The target was a type IX secretion system (T9SS) C-terminal target domain-containing protein from the Bacteroidota/Chlorobiota group, and the sequence used may represent a single domain of it. The site lay mainly on β-strands and their adjoining loops, and the binder was a nanobody (VHH). All structures and mutational effects were computed, and none was measured experimentally.

Target sequence: MDIVKPSAGDKPSDYSLNQNYPNPFNPTTTISYSIKSAGDVTLKVYDMLGTEVANLVNERQEAGNYSIEFNAAELPSGIYVYRLASGNFMETKKLVLLK

Starting nanobody sequence: QVQLQESGGGLVQPGGSLRLSCTASESLSRFNRLGWYRQISGKERELVARIYVYITKIDYSDSVKGRFTITRDNTKNTVYLQMNSLKRGDTAVYYCNAEPRPSSSDGDIWGQGTQVTVSS

The two are predicted to dock like this:
């Protein structure tokens, strides 16, 4: 089943990045977000030193609501930052991995 | 230098099966994604199947959906492509491909390719 699923009939009025759920998590969590206008989308995860540890989305996406499952089984427990970027929009949130 | 080594190609009759293996010289955690592309003679290289390390996602081309299955074994640093119900049109050189973590401006890493020939 594809992780990315645009909602039929509902177009988001704005970009958004939601807090992941569950949080804290072990080792999987869901990140959902909304894309207002079609364009290149990145969703990356960084450690607290600013080092990129995962590249979750790096593709062109149409306007819609999206949900992905982040699998952090290969990462150590700790606090990470995830950042959604598309066009001029950029938003960052924290997630907590507790193994 | 990270290397990808393919194996498992060969000659098979239509309707037969093959399993391709791609072994990385480093842990699979060093990649964001790994997958298989193929080049049919006279055509551009095309995606066959792709698996991601840090998201729950698998991509298949429409031409192989339901017939091919990609899996991985982290303990062996290996990605597999199980190819069932093979057709003459699946004849191609199959390449393993990976996107390194972090992403590099130098692009993806490629294997040398393995020939799959479907012929009676």
């Amino acid at each position: 089943m594809d992780i990315v699923k645009p909602s039929a009939g509902d177009k988001p009025s704005d970009y958004s990045l939601n807090q992941n759920y569950p949080n804290p998590f072990n080792p999987t969590t869901t990140i959902s977000y909304s894309i207002k206008s079609a364009g290149d989308v990145t969703l990356k995860v960084y450690d607290m030193l600013g080092t990129e540890v995962a590249n979750l989305v790096n593709e062109r996406q149409e306007a819609g609501n999206y949900s992905i499952e982040f699998n952090a089984a290969e990462l150590p427990s700790g606090i990470y930052v995830y950042r959604l970027a598309s066009g001029n929009f950029m938003e960052t949130k924290k997630l907590v991995l507790l193994k | 230098q990270v290397q990808l080594q393919e194996s498992g190609g060969g000659l098979v009759q239509p309707g037969g099966s093959l399993r391709l293996s791609c072994t990385a010289s480093e842990s699979l955690s060093r990649f964001n994604r790994l997958g298989w592309y193929r080049q049919i003679s006279g055509k551009e290289r095309e995606l066959v199947a792709r698996i991601y390390v840090y998201i729950t996602k698998i991509d298949y081309s429409d031409s192989v959906k339901g017939r091919f299955t990609i899996t991985r074994d982290n303990t062996k640093n290996t990605v597999y492509l199980q190819m069932n119900s093979l057709k003459r049109g699946d004849t191609a050189v199959y390449y393993c491909n990976a996107e390194p973590r972090p992403s590099s401006s130098d692009g993806d890493i490629w294997g040398q390719g393995t020939q799959v020939t479907v012929s009676s």

Residues were numbered sequentially along each chain rather than by an antibody convention. The site centred on two stretches of the target, Glu52 to Asn58 and Ile68 to Leu75, which mixed hydrophobic side chains with acids and amides. In the starting model, nanobody CDR1 met target Asn55 and Glu74, while CDR3 met target Glu52, Val53 and Asn55. CDR2 lay against target Ala54, Leu56, Phe70, Glu74 and Leu75, paired its backbone with target Glu69 and Asn71, and reached target Ile3 and Glu59. Each mutant was built on and compared with the best design so far, termed the reference, which was initially the starting nanobody.

The CDR1 mutation N32R lowered predicted affinity. Nanobody Asn32 had rested against target Asn55 and hydrogen-bonded to its backbone. In the mutant the nanobody adopted a different pose, with Arg32 only grazing target Glu74. A short amide probably suited this close approach to the target backbone better than a long, charged side chain. The reference was unchanged.

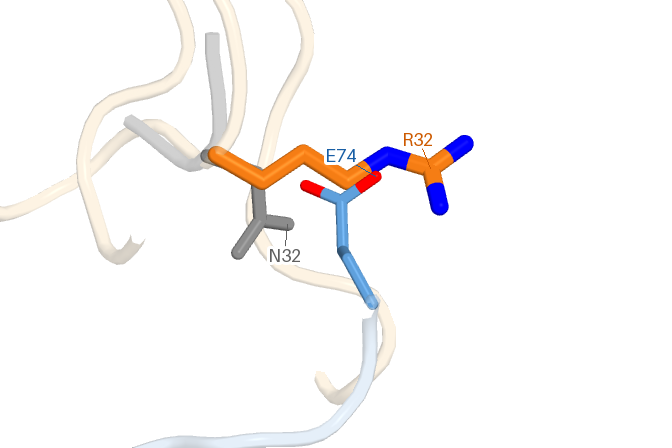
N32R near target Glu74, with the old binder laid onto the new pose and the old side chain in gray, the new one in orange and target residues in blue. Throughout, dashed lines are the polar contacts of just the one model drawn; only those that persist from model to model count as bonds in the text.

I55V, in CDR2, was expected to enhance affinity. Nanobody Ile55 had contacted target Ile3 and Leu56, whereas Val55 contacted only Leu56. Losing a contact did not itself explain the gain, but valine, which keeps the β-branch of isoleucine with one carbon fewer, may have fitted more easily beside the paired backbones. This mutant became the reference.

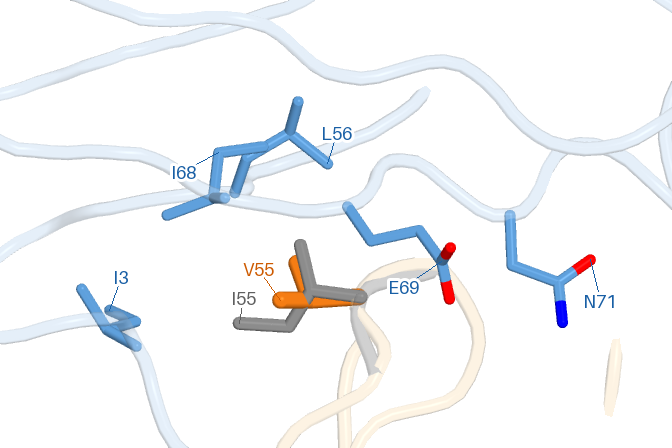
I55V with target Ile3, Leu56, Ile68, Glu69 and Asn71.

With S29M in CDR1, predicted affinity fell sharply. Nanobody Ser29 had sat against target Glu74, and the mutant could not be placed on the target reliably, so no new contacts could be assigned. A longer, nonpolar side chain may have been hard to accommodate next to the carboxylate. Ser29 was retained.

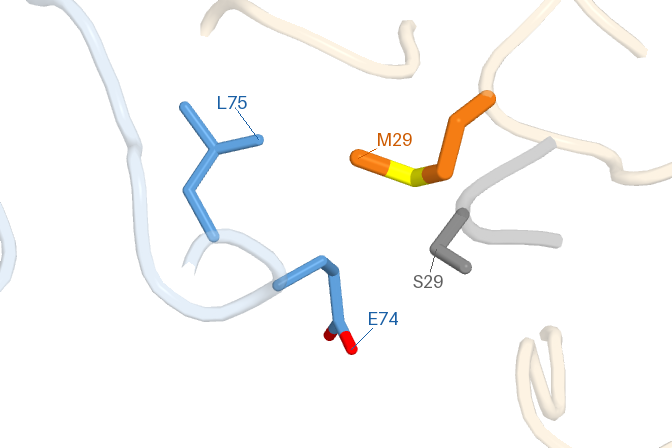
S29M with target Glu74 and Leu75.

Y52H in CDR2 and R101T in CDR3 were introduced together, and predicted affinity rose. Neither tyrosine nor histidine at nanobody position 52 touched the target consistently. Thr101 kept the packing of Arg101 against target Val53 but gave up the hydrogen bond to that residue's backbone, while nanobody Arg33 gained a hydrogen bond to the backbone of target Asn55. A compact side chain may have suited the valine and let CDR1 settle closer, although the contributions of the two mutations could not be separated. Both were carried into the new reference.

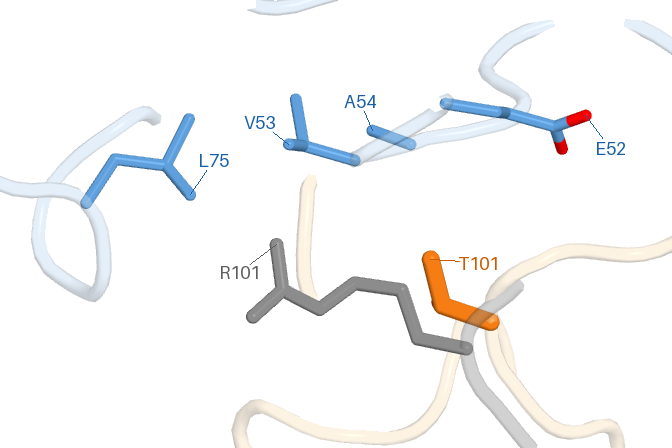
R101T with target Glu52, Val53, Ala54 and Leu75.

The CDR3 double mutant P102N/S103L left predicted affinity essentially unchanged. Nanobody Pro102 had leaned on target Glu52, and Ser103 had hydrogen-bonded to target Glu52 and Asn55. Neither Asn102 nor Leu103 maintained a contact. These interactions therefore appeared to contribute little overall, perhaps because exposed polar groups can bond to water about as well. The mutations were not adopted.

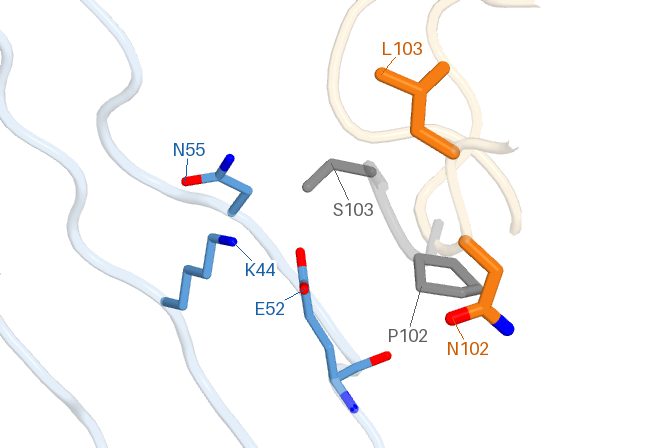
P102N and S103L with target Lys44, Glu52 and Asn55.

Y54K, in CDR2, was expected to reduce affinity severely. Nanobody Tyr54 had nestled among target Ala54, Phe70, Glu74 and Leu75, with its backbone hydrogen-bonded to that of target Asn71. No dependable binding mode emerged for the lysine mutant. Despite the nearby glutamate, this patch was largely nonpolar, and a flexible, charged chain was probably a poor substitute for a flat ring. The reference stood.

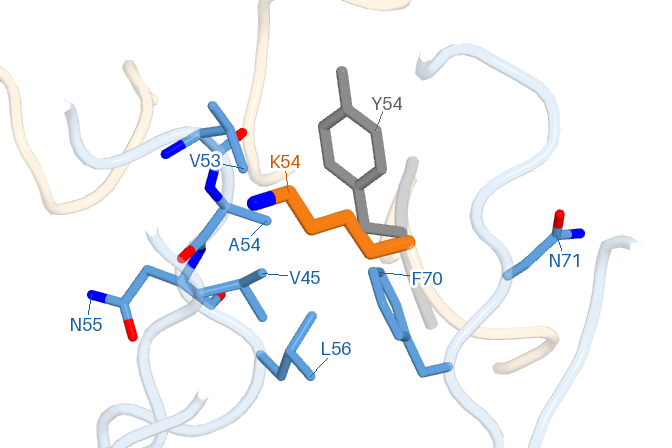
Y54K, laid onto the earlier design's pose, with target Ala54, Leu56, Phe70 and Asn71 among the residues drawn.

For Y54W combined with P102D, predicted affinity fell. Nanobody Trp54 preserved the contacts of the tyrosine, including the backbone hydrogen bond, and additionally reached target Leu56. Nanobody Asp102 lost the contact that proline had made with target Glu52. The larger indole may have strained the fit, or the aspartate may have been repelled by the glutamate, and the pair did not distinguish these possibilities. Neither mutation was kept.

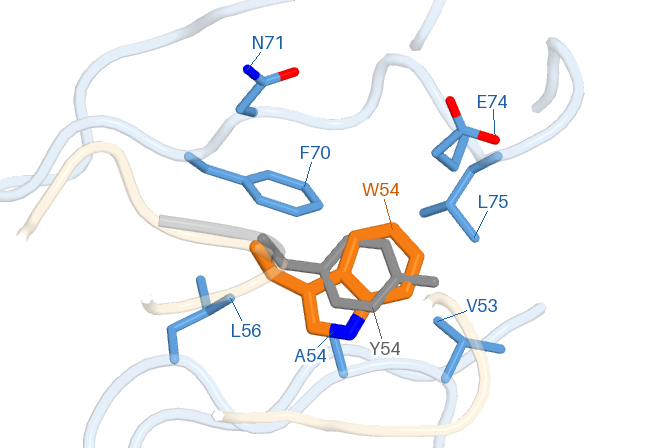
Y54W with target Ala54, Leu56, Phe70, Glu74 and Leu75 among the residues drawn.

Y54G produced a large drop in predicted affinity. The mutant had no well-defined position on the target. Glycine could in principle still make the backbone hydrogen bond to target Asn71, but it offered nothing to cover target Ala54, Phe70 and Leu75 and would have made CDR2 more flexible. Backbone pairing thus seemed insufficient without the side chain, and the mutant was discarded.

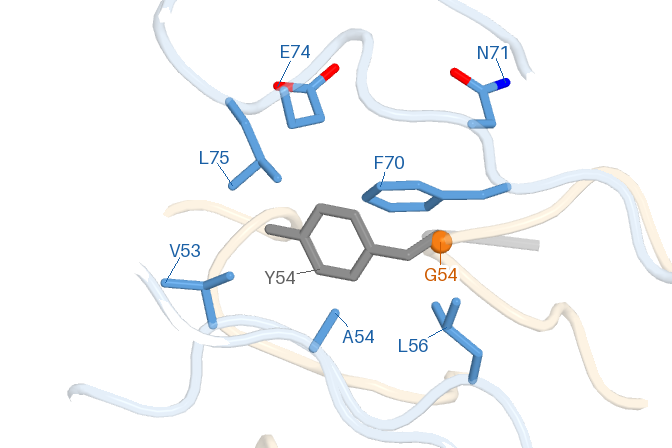
Y54G, laid onto the earlier design's pose, with target Ala54, Phe70, Asn71 and Leu75 among the residues drawn.

Predicted affinity for the Y54R mutant was far below that of the reference. Once more, the modelling did not settle on a complex. Arginine is large and ends in a planar group, but its charge is costly to bury, which suggested that bulk alone could not replace the tyrosine ring against target Phe70 and Leu75. Nanobody Tyr54 remained in place.

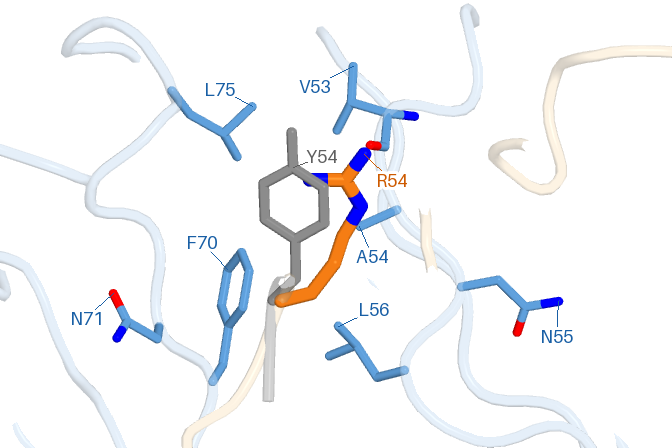
Y54R, laid onto the earlier design's pose, with target Ala54, Leu56, Phe70 and Leu75 among the residues drawn.

P102L had no appreciable effect on predicted affinity. Where nanobody Pro102 had rested on target Glu52, Leu102 made only a glancing contact. In agreement with the P102N/S103L mutant, this suggested a peripheral position at which neither the proline ring nor its packing mattered much. The reference kept its proline.

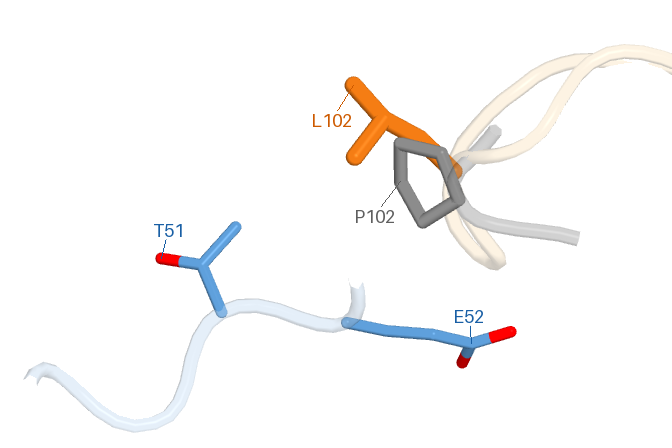
P102L with target Thr51 and Glu52.

Together, Y54H and P102T were expected to reduce affinity greatly. Nanobody His54 retained the backbone bond to target Asn71 and the packing with Ala54 and Phe70, but no longer reached target Glu74 or Leu75. Nanobody Thr102 lost touch with target Glu52. Elsewhere, nanobody Asn32 gained contact with target Ala54 and nanobody Lys57 formed a salt bridge with target Glu59, evidently without compensating. Given the earlier tolerance at position 102, the smaller, more polar imidazole was the likelier cause, though it was not tested alone. Both mutations were dropped.

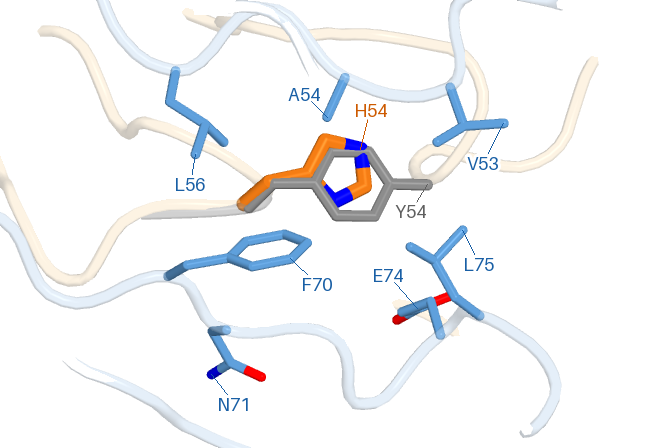
Y54H with target Ala54, Phe70, Asn71, Glu74 and Leu75 among the residues drawn.

In the CDR2 mutant T56A, predicted affinity fell steeply. Nanobody Thr56 had engaged target Glu69 through backbone pairing, a further hydrogen bond and packing. Ala56 preserved only the backbone pairing. The hydroxyl and methyl groups of threonine therefore appeared important, and its preference for extended backbone conformations may also have helped. Thr56 was retained.

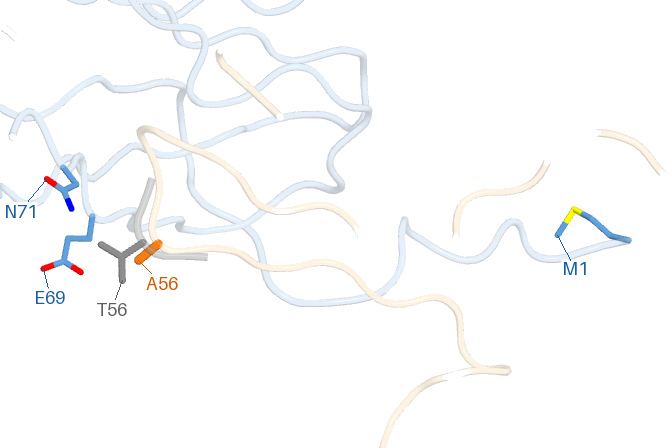
T56A with target Met1, Glu69 and Asn71.

Combining S29W with N32R in CDR1 led to a much lower predicted affinity. The reference contacts, from nanobody Ser29 to target Glu74 and from nanobody Asn32 to target Asn55, gave way to a complex too uncertain to interpret. Larger residues had already been unfavorable at each position separately, so crowding at either or both was plausible. The reference did not change.

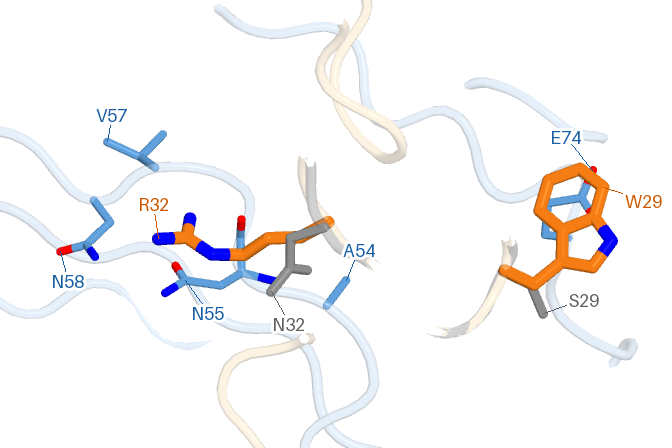
S29W and N32R, laid onto the earlier design's pose, with target Ala54, Asn55, Val57, Asn58 and Glu74.

The CDR3 mutation T101I raised predicted affinity. Both threonine and isoleucine at this nanobody position lay against target Val53, so the partner was the same. Exchanging the hydroxyl for an ethyl group preserved the β-branch and probably gave a better hydrophobic match to the valine. The mutant was adopted as the reference.

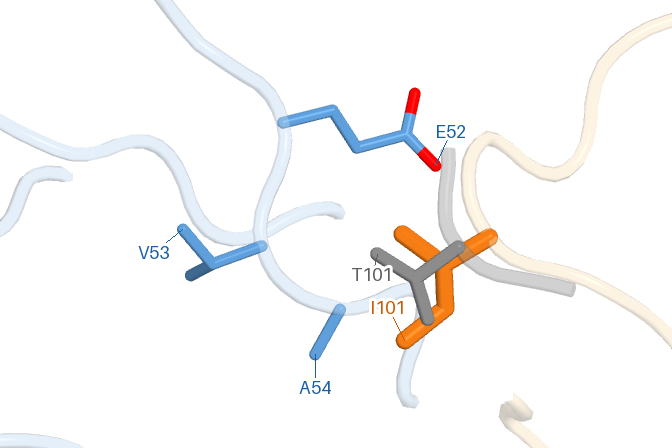
T101I with target Glu52, Val53 and Ala54.

When I101L was paired with S103T, predicted affinity dropped substantially. Nanobody Ile101 had covered target Val53, and Ser103 had hydrogen-bonded to target Glu52 and Asn55 while packing on the latter. The mutant yielded no trustworthy pose. Since position 103 had earlier accepted leucine, loss of the β-branch at position 101 was a reasonable suspect, but a clash from the added methyl of Thr103 could not be excluded. Neither mutation was carried forward.

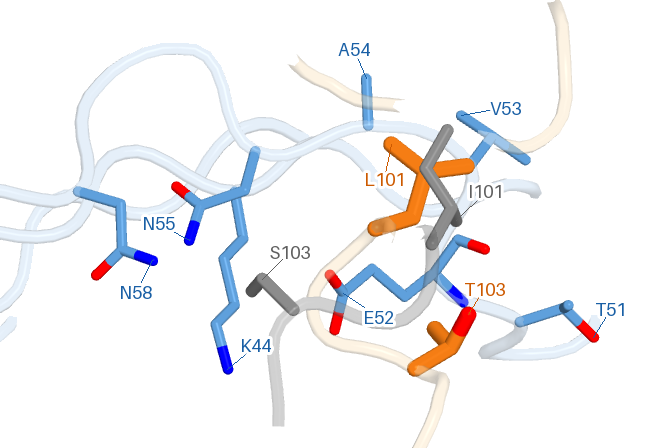
I101L and S103T, laid onto the earlier design's pose, with target Glu52, Val53, Ala54 and Asn55 among the residues drawn.

V55L, in CDR2, was expected to reduce affinity markedly. Nanobody Leu55 still contacted target Leu56, as valine had, and nanobody Thr56 gained a contact with target Asn71, so the contacts did not account for the loss. The order of valine, then isoleucine, then leucine was consistent with a tight space favoring a small, β-branched residue. Val55 was kept.

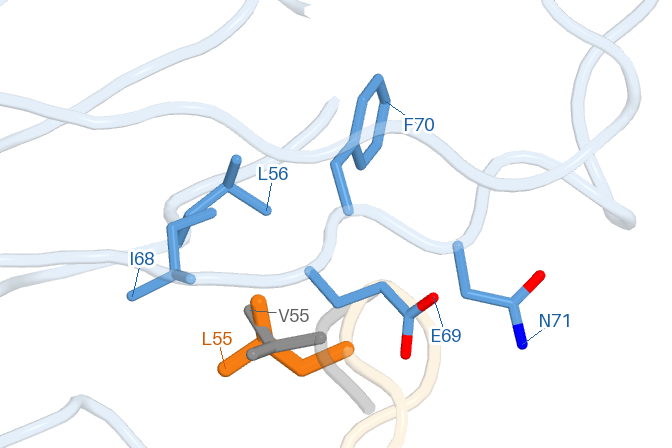
V55L with target Leu56, Ile68, Glu69, Phe70 and Asn71.

The best design overall was the reference established by T101I. It differed from the starting nanobody by Y52H, I55V and R101I, had a much higher predicted affinity, and was modelled with a confident interface.

Final nanobody sequence: QVQLQESGGGLVQPGGSLRLSCTASESLSRFNRLGWYRQISGKERELVARIHVYVTKIDYSDSVKGRFTITRDNTKNTVYLQMNSLKRGDTAVYYCNAEPIPSSSDGDIWGQGTQVTVSS

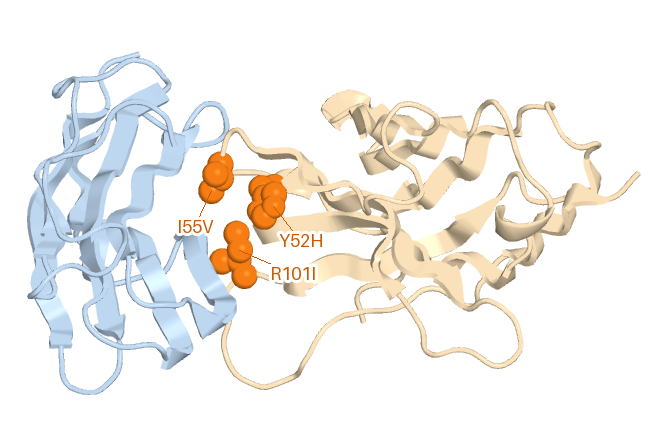
The whole final complex, with the target in pale blue, the binder in pale orange and the side chains that differ from the start as orange spheres.

The predictions favored an interface built around CDR2, with its backbone paired to target Glu69 and Asn71. At nanobody position 54 they favored tyrosine, whose ring spanned target Ala54, Phe70, Glu74 and Leu75. Position 55 was best served by a small, β-branched valine against target Leu56, and position 56 by threonine, which both hydrogen-bonded to and packed on target Glu69. In CDR3, the hydrophobic, β-branched Ile101 was preferred against target Val53. In CDR1, the small polar residues Ser29 and Asn32 were favored beside target Glu74 and Asn55, respectively. Nanobody positions 102 and 103 appeared more permissive, and the separate contribution of His52 remained unknown.

The predictions argued against bulky residues at nanobody positions 29 and 32, lysine, arginine or glycine at 54, leucine at 55 and alanine at 56. Histidine or tryptophan at 54 and leucine at 101 were also disfavored, with less certainty because each was tested only alongside another mutation. Overall, close matching of side-chain shape and polarity to the target surface was favored over added size or additional contacts.